# Fitting a minibinder to a HAD family hydrolase

A phenylalanine on one helix of this HAD family hydrolase meets side chains from all three strands of a 92-residue minibinder's sheet. Every structure and binding effect described here comes from prediction rather than experiment.

Target sequence: MRPSDYKLLIFDWDGTLADSIHRIVEAMHSASGRSGFELRDDFAVKGIIGLGLPEAIRTLYPEISDVELLAFREYYADHYIAAEAVPSPLFEGVIESMASFREQGYHLAVATGKNRRGLDRVLKANGWEDYFDITRAADETASKPHPLMLEQIVSHCGVRPEQALMVGDSSFDLLMARNAGMDSVAVSYGAQSIESLQQFEPCLSIDRFSELHAWLGQRA

Starting binder: MAAEQKEALIAVLDRFLEALERGESRPKPPPGSGITAFVEESDEGRALLQFFVYLPESDDYFIVQITLPGISKEKVEAAKAEAERRLREILR

The two are predicted to dock like this:
């Protein structure tokens, strides 16, 4: 289908722009082991990728105390920051497509489960400190799937939700978009399967990021 | 009120797990329940269930995630017990 005059493209980071899912899984396992908790398998851990870290931990370990949660978060951060010495690559086609979107006059934004410090580090690592019109991190707003993150983004950009597109790899992204009255795009290469993500009726499902660029190029 | 919310969620979970056992793909929670369900299946036959529970009074969501080792009557019964335990912890 021909895209309906979108003016704003909003992206999740991990599993959507950056090939980082395995790094998150490794950091969660490291933190679980150091905390003395029984490790969850990769399937369960991938299921929570997209949430803010406190919410993700409580989802995996519902009985965790506040004191244990703080320690878990520190162990996770220690591992993740050390691993960032080798930055996660962006998925193929992302850099080129994003440059083209900006040239075409789209507003560009990020809506992520990362905290602000984590987001700022990956933006700096990619030379993208001032690239996006707005970014929202999990510690600045209500957690996915609450629509507030997207509502703040559309308000900042001066567009309506119907003029925006949320691109994500998880149920949290697609349900957040639905809660905001916003169309969504599902990617197949992230945390959750594209077959399962159809439950949220994305307007496009892609196997490679460049397919979004091609689809948006199908104007009249 | 919290106890009523817990029992409603457990009842929705029970119905959902029974639907999965019968082989329904992507069963839907009852309309008006405030619950959205998501199902992810692994290549090894496991299932991941996520229930997004909207709380209108606080305008907030919470998430319940359950991993099933497979779909069978015995495993559905075990999953109901585990899910009830988790919901009581979350909604305590």

That phenylalanine is the target's Phe43. All substitutions are in the binder, and each variant is made from and compared with the current lead, initially the starting design.

## Strand 1 and its neighbours

What do F38W and E41N do on strand 1? Predicted binding is unchanged, and the starting design stays. The binder's Phe38 nestles among target Ser171, Gln192, Ser196, Leu197, Gln199 and Phe200. Tryptophan keeps all but Leu197, suggesting room for a larger ring. Binder position 41 only grazes the target either way.

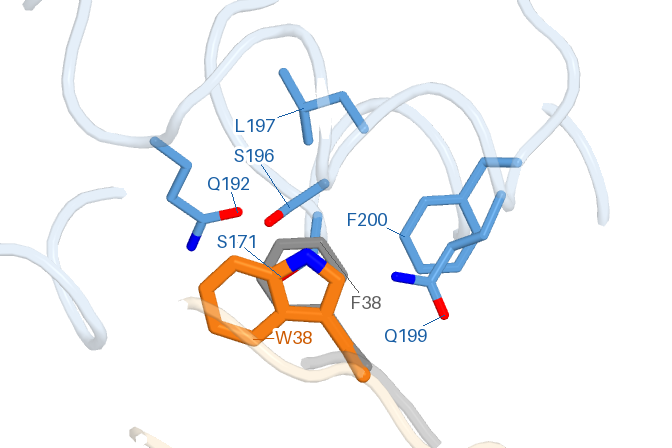
F38W beside target Ser171, Gln192, Leu197 and Phe200, with the old side chain gray, the new one orange and target residues blue. These views use one predicted model apiece and draw its polar contacts as dashes; a bond that most other predictions lack is treated as absent in the text.

How does E40P fare with R46N on strand 2? The variant ranks far lower. The binder's Glu40 lies against target Phe43 and hydrogen-bonds to Ser193 and Ser196. Proline loses these bonds and may distort the strand. Binder Asn46 replaces arginine's salt bridge to target Asp41 with a hydrogen bond and leaves Phe43. Either substitution could contribute.

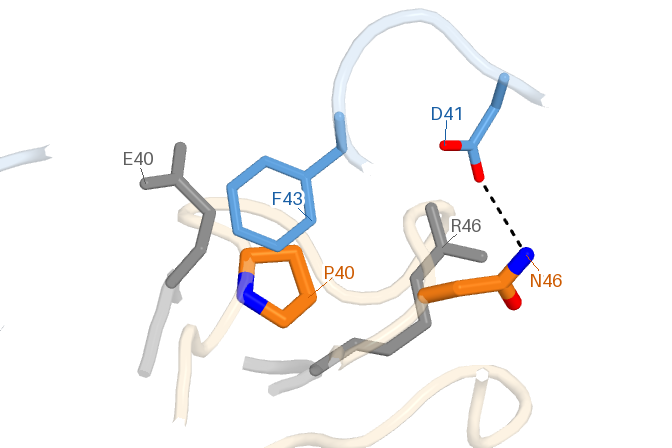
E40P and R46N near target Asp41 and Phe43, with the old binder overlaid on the new pose.

What about V39H with E89R on helix 2? Predicted binding is improved, and this becomes the current lead. The binder's His39 keeps valine's backbone hydrogen bonds to target Ser196 and Gln199. Its Arg89 forms a salt bridge with target Glu63, where glutamate had no stable contact. The bridge may help, but neither substitution is tested alone.

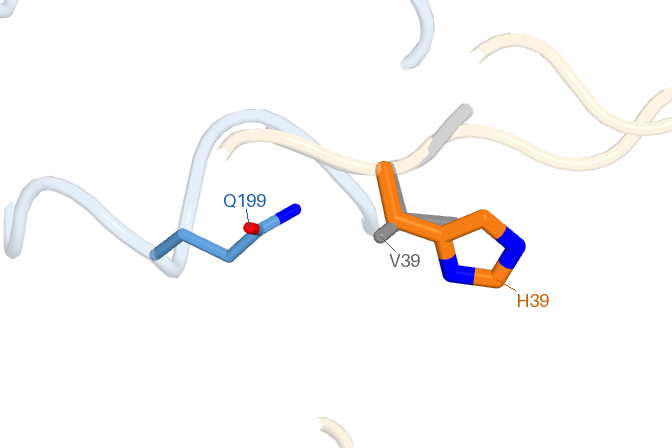
V39H beside target Gln199.

## Across the face of the sheet

How do Q50V on strand 2 and Q65W on strand 3 fare? This variant ranks much lower. In the current lead, the binder's Gln50 hydrogen-bonds to target Ser171 and the Gly47 backbone, and its Gln65 to the Ala44 backbone. Neither replacement can mimic an amide, and tryptophan may crowd the surface, but the pose is too uncertain to assign new contacts.

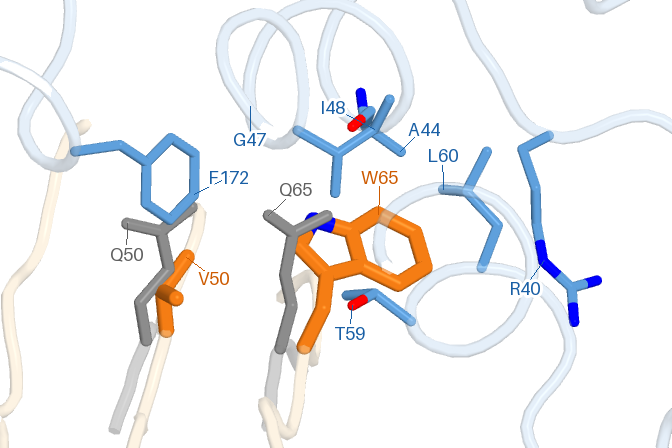
Q50V and Q65W near target Ala44, Gly47, Ile48 and Phe172.

What follows from F52M on strand 2 with Q65V? Predicted binding is unchanged, so the current lead stands. The binder's Met52 covers target Phe172 and Leu175 as phenylalanine did, but misses Pro145. Its Val65 trades the hydrogen bond to target Ala44 for contact with Ile48 and Thr59, which may compensate.

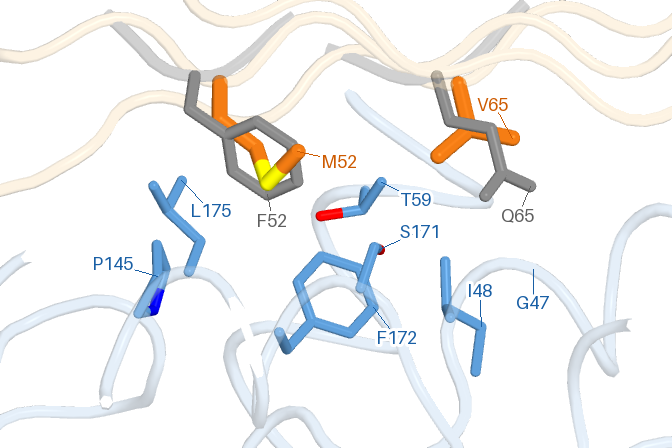
F52M and Q65V among target Ile48, Thr59, Pro145, Phe172 and Leu175.

Where does the loop substitution R26Q leave the design when joined by E40F? Predicted binding is greatly reduced. The binder's Gln26 gains a hydrogen bond to target Gln199, but its Phe40 cannot bond to Ser193 and only brushes the surface. Strand 1 appears to slip, with binder Phe38 leaving target Ser171 and Gln192. Losing the polar anchor at position 40 is a plausible cause.

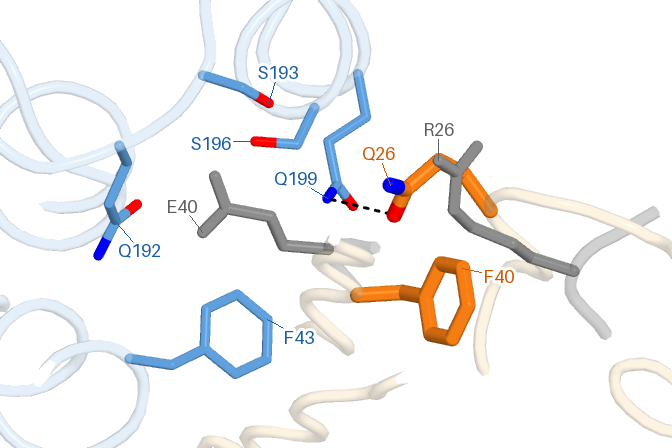
E40F and R26Q near target Phe43, Ser193 and Gln199.

What happens with H39N and R46N? The variant ranks lower. The binder's Asn39 hydrogen-bonds to target Gln192 and Gln199 in place of the earlier backbone bonds, while Asn46 keeps target Phe43 but loses the Asp41 bridge. Binder Phe38 again leaves target Ser171 and Gln192, so the new bonds may come at the price of a displaced strand.

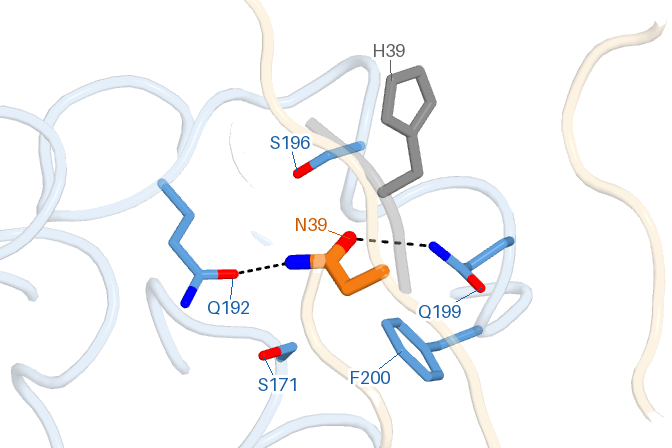
H39N near target Ser171, Gln192 and Gln199.

How does Q50M fare with D59N on strand 3? Predicted binding is sharply reduced. The binder's Asn59 still hydrogen-bonds to target His146, as aspartate did. Its Met50 rests against target Phe172 but gives up the bonds to Gly47 and Ser171, and strand 1 shifts again. This suggests that position 50 needs a polar group, although the lost charge at 59 could also matter.

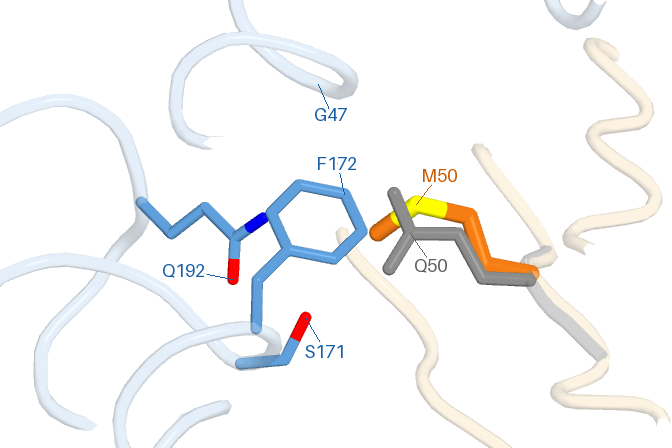
Q50M among target Gly47, Ser171 and Phe172.

## The rim of the interface

What comes of D59G with E82R on helix 2? The variant ranks far lower. The binder's Gly59 holds target His146 through its backbone alone, and glycine may loosen the strand. Binder position 82, previously without a lasting contact, now puts positive charge near target Arg40. The binder's Arg89 also loses its bridge to target Glu63, leaving several possible causes.

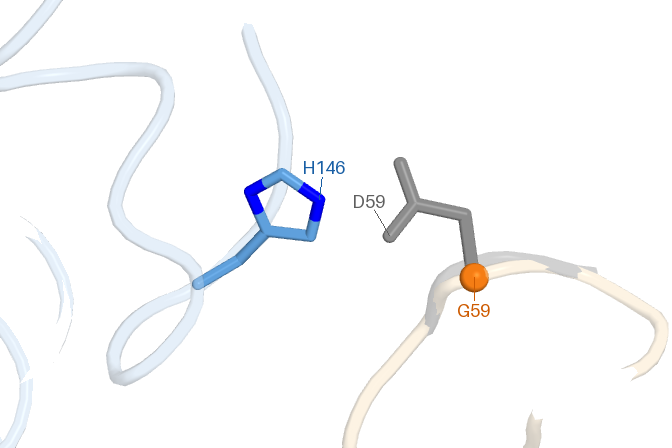
D59G beside target His146.

What do H39Y and R89E do together? Predicted binding is unchanged, and the current lead is kept. The binder's Tyr39 retains the backbone bond to target Ser196, while its Ala37 takes over the one to Gln199. Binder Glu89 swaps a salt bridge for like charge near target Glu63. The bridge therefore seems dispensable, unless tyrosine offsets its loss.

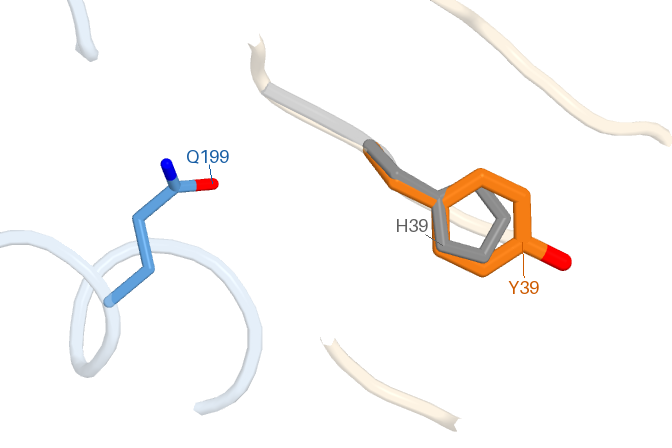
H39Y beside target Gln199.

How does R26F fare with T36D on strand 1? It ranks higher and becomes the current lead. The binder's Asp36 keeps threonine's contact with target Leu175 and adds a salt bridge to Arg178. Binder Phe26 gives up arginine's contact with target Gln199, which the binder's His39 now leans against, adding a hydrogen bond. The charge pair is a likely contributor, though the substitutions are not separated.

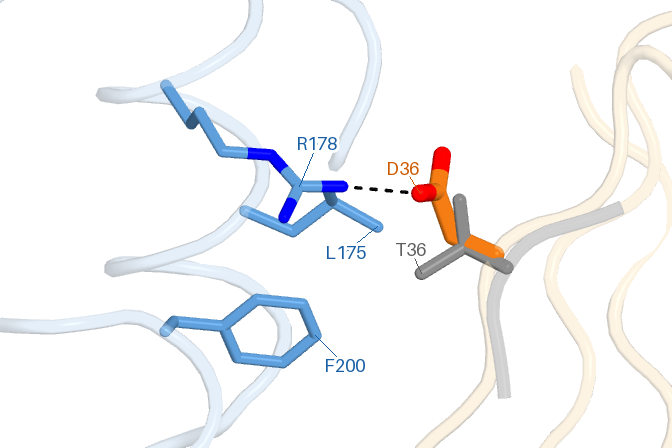
T36D near target Leu175, Arg178 and Phe200.

What about R46E with T67M on strand 3? Predicted binding is essentially unchanged, and neither is kept. The binder's Glu46 puts like charge beside target Asp41 but stays against Phe43. Its Met67 touches Phe43, as threonine did, and also reaches Asp41. Either this salt bridge matters little or the added packing makes up for it.

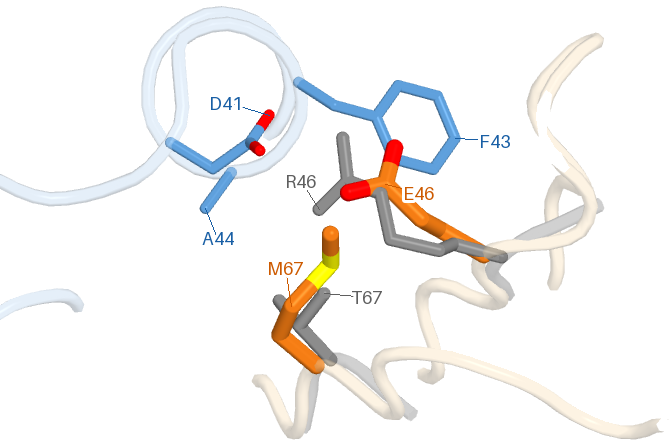
R46E and T67M near target Asp41, Phe43 and Ala44.

## Strand 3, the loops and strand 1

How does the loop substitution S25E fare with I63V on strand 3? The variant ranks level with the current lead, which stays. Binder position 25 makes no consistent contact before or after. The binder's Val63 preserves isoleucine's contacts with target Leu51 and Phe172 and adds Thr59. Binder Gln50 loses its bond to target Ser171 with no evident penalty.

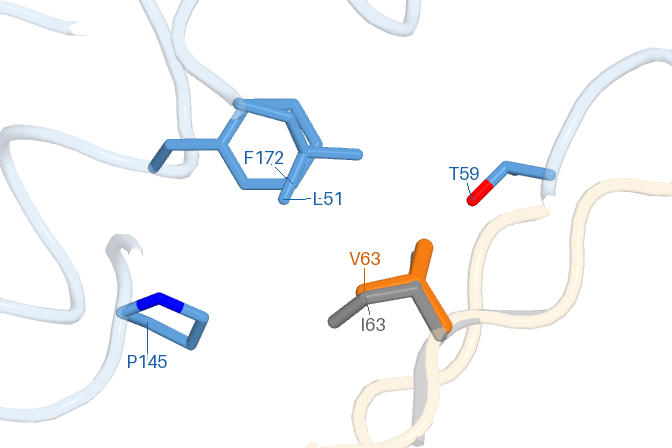
I63V among target Leu51, Thr59 and Phe172.

What follows from Y61D and Q65K, both on strand 3? Predicted binding is greatly reduced. The binder's Tyr61 lies against target Pro145 and His146 and hydrogen-bonds to Asn179, whereas aspartate hardly reaches His146. Binder Lys65 leaves target Ala44 and Gly47 for Leu51, Pro145 and Phe172, forming a salt bridge to Glu55. The binder's Asp59 also loses target His146, suggesting a rearrangement that the new bridge cannot repay.

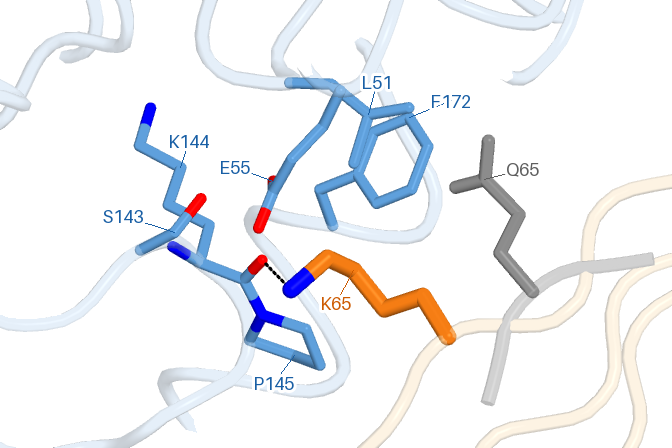
Q65K near target Leu51, Glu55, Pro145 and Phe172, with the old binder overlaid on the new pose.

And I63V with E57A in a loop? Predicted binding is unchanged, leaving the current lead in place. Binder position 57 has no stable partner in either form, and Val63 again touches target Leu51 and Phe172. The smaller branched side chain appears sufficient.

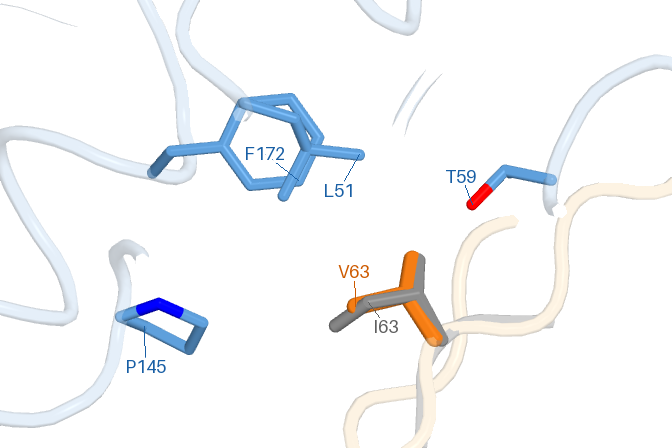
I63V near target Leu51, Pro145 and Phe172.

What happens with E40Q and F52M? The variant ranks about the same and is not adopted. The binder's Gln40 reproduces glutamate's bonds to target Ser193 and contacts with Phe43, Gln192 and Ser196. Its Met52 covers target Pro145, Phe172 and Leu175. Position 40 thus seems to need hydrogen bonding more than charge, and position 52 need not be aromatic.

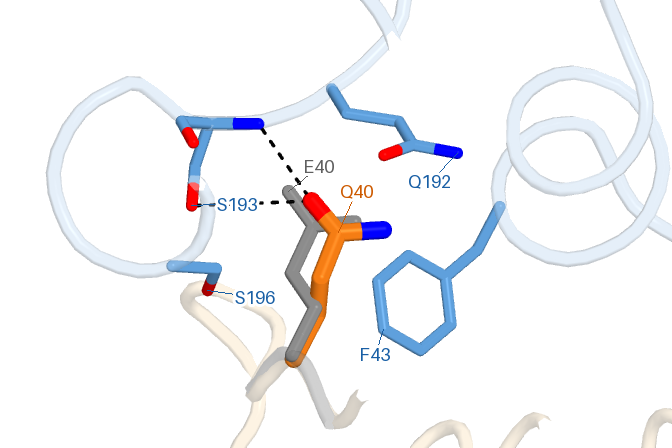
E40Q among target Phe43, Gln192, Ser193 and Ser196.

How do A37S and S42K fare on strand 1? Predicted binding is strongly reduced. The binder's Ala37 only skims target Gln199 and Phe200, while serine touches Leu175. Binder Ser42 sits against target Phe43, which lysine scarcely contacts, and binder Ile90 leaves target Pro62. These modest changes do not explain so large a drop.

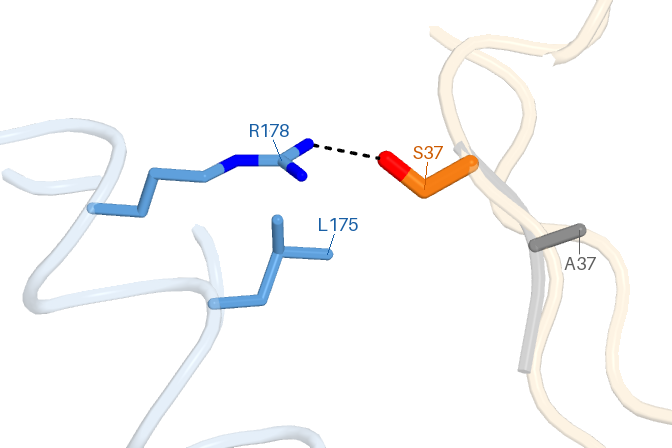
A37S near target Leu175 and Arg178.

## What the target wants from a binder

The best design carries R26F, T36D, V39H and E89R, and ranks higher than the start with a confidently predicted interface.

Final binder: MAAEQKEALIAVLDRFLEALERGESFPKPPPGSGIDAFHEESDEGRALLQFFVYLPESDDYFIVQITLPGISKEKVEAAKAEAERRLRRILR

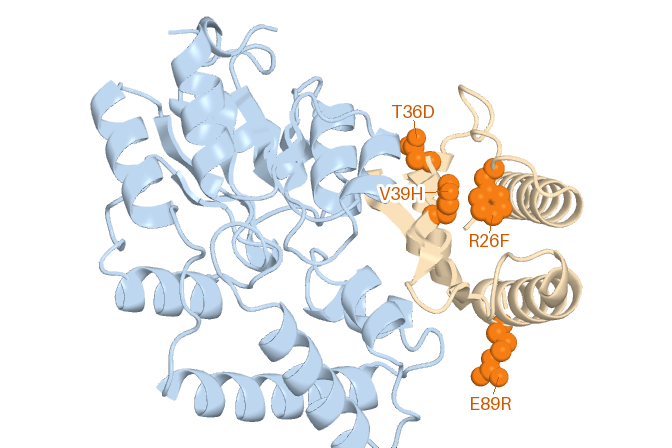
The final complex, with the target pale blue, the binder pale orange and side chains that differ from the start as orange spheres.

The predictions favor a well-seated strand 1. That means an acid at binder position 36 facing target Arg178, an aromatic ring at 38 beside target Phe200, histidine or perhaps tyrosine at 39, and glutamate or glutamine at 40 bonding to target Ser193.

Across the sheet, they favor keeping the binder's Gln50 against target Gly47, and its Asp59 and Tyr61 against target His146. Phenylalanine or methionine at binder position 52 and isoleucine or valine at 63 suit the hydrophobic patch around target Phe172. Position 65 accepts glutamine or valine, while the salt bridges from binder positions 46 and 89 appear negotiable.

Although only tested in pairs, the changes to avoid are those that remove hydrogen bonding at binder positions 40 or 50, shrink 59 or 61, or put tryptophan or lysine at 65. The same caution applies to R46N, to A37S with S42K, and to positive charge at binder position 82 near target Arg40.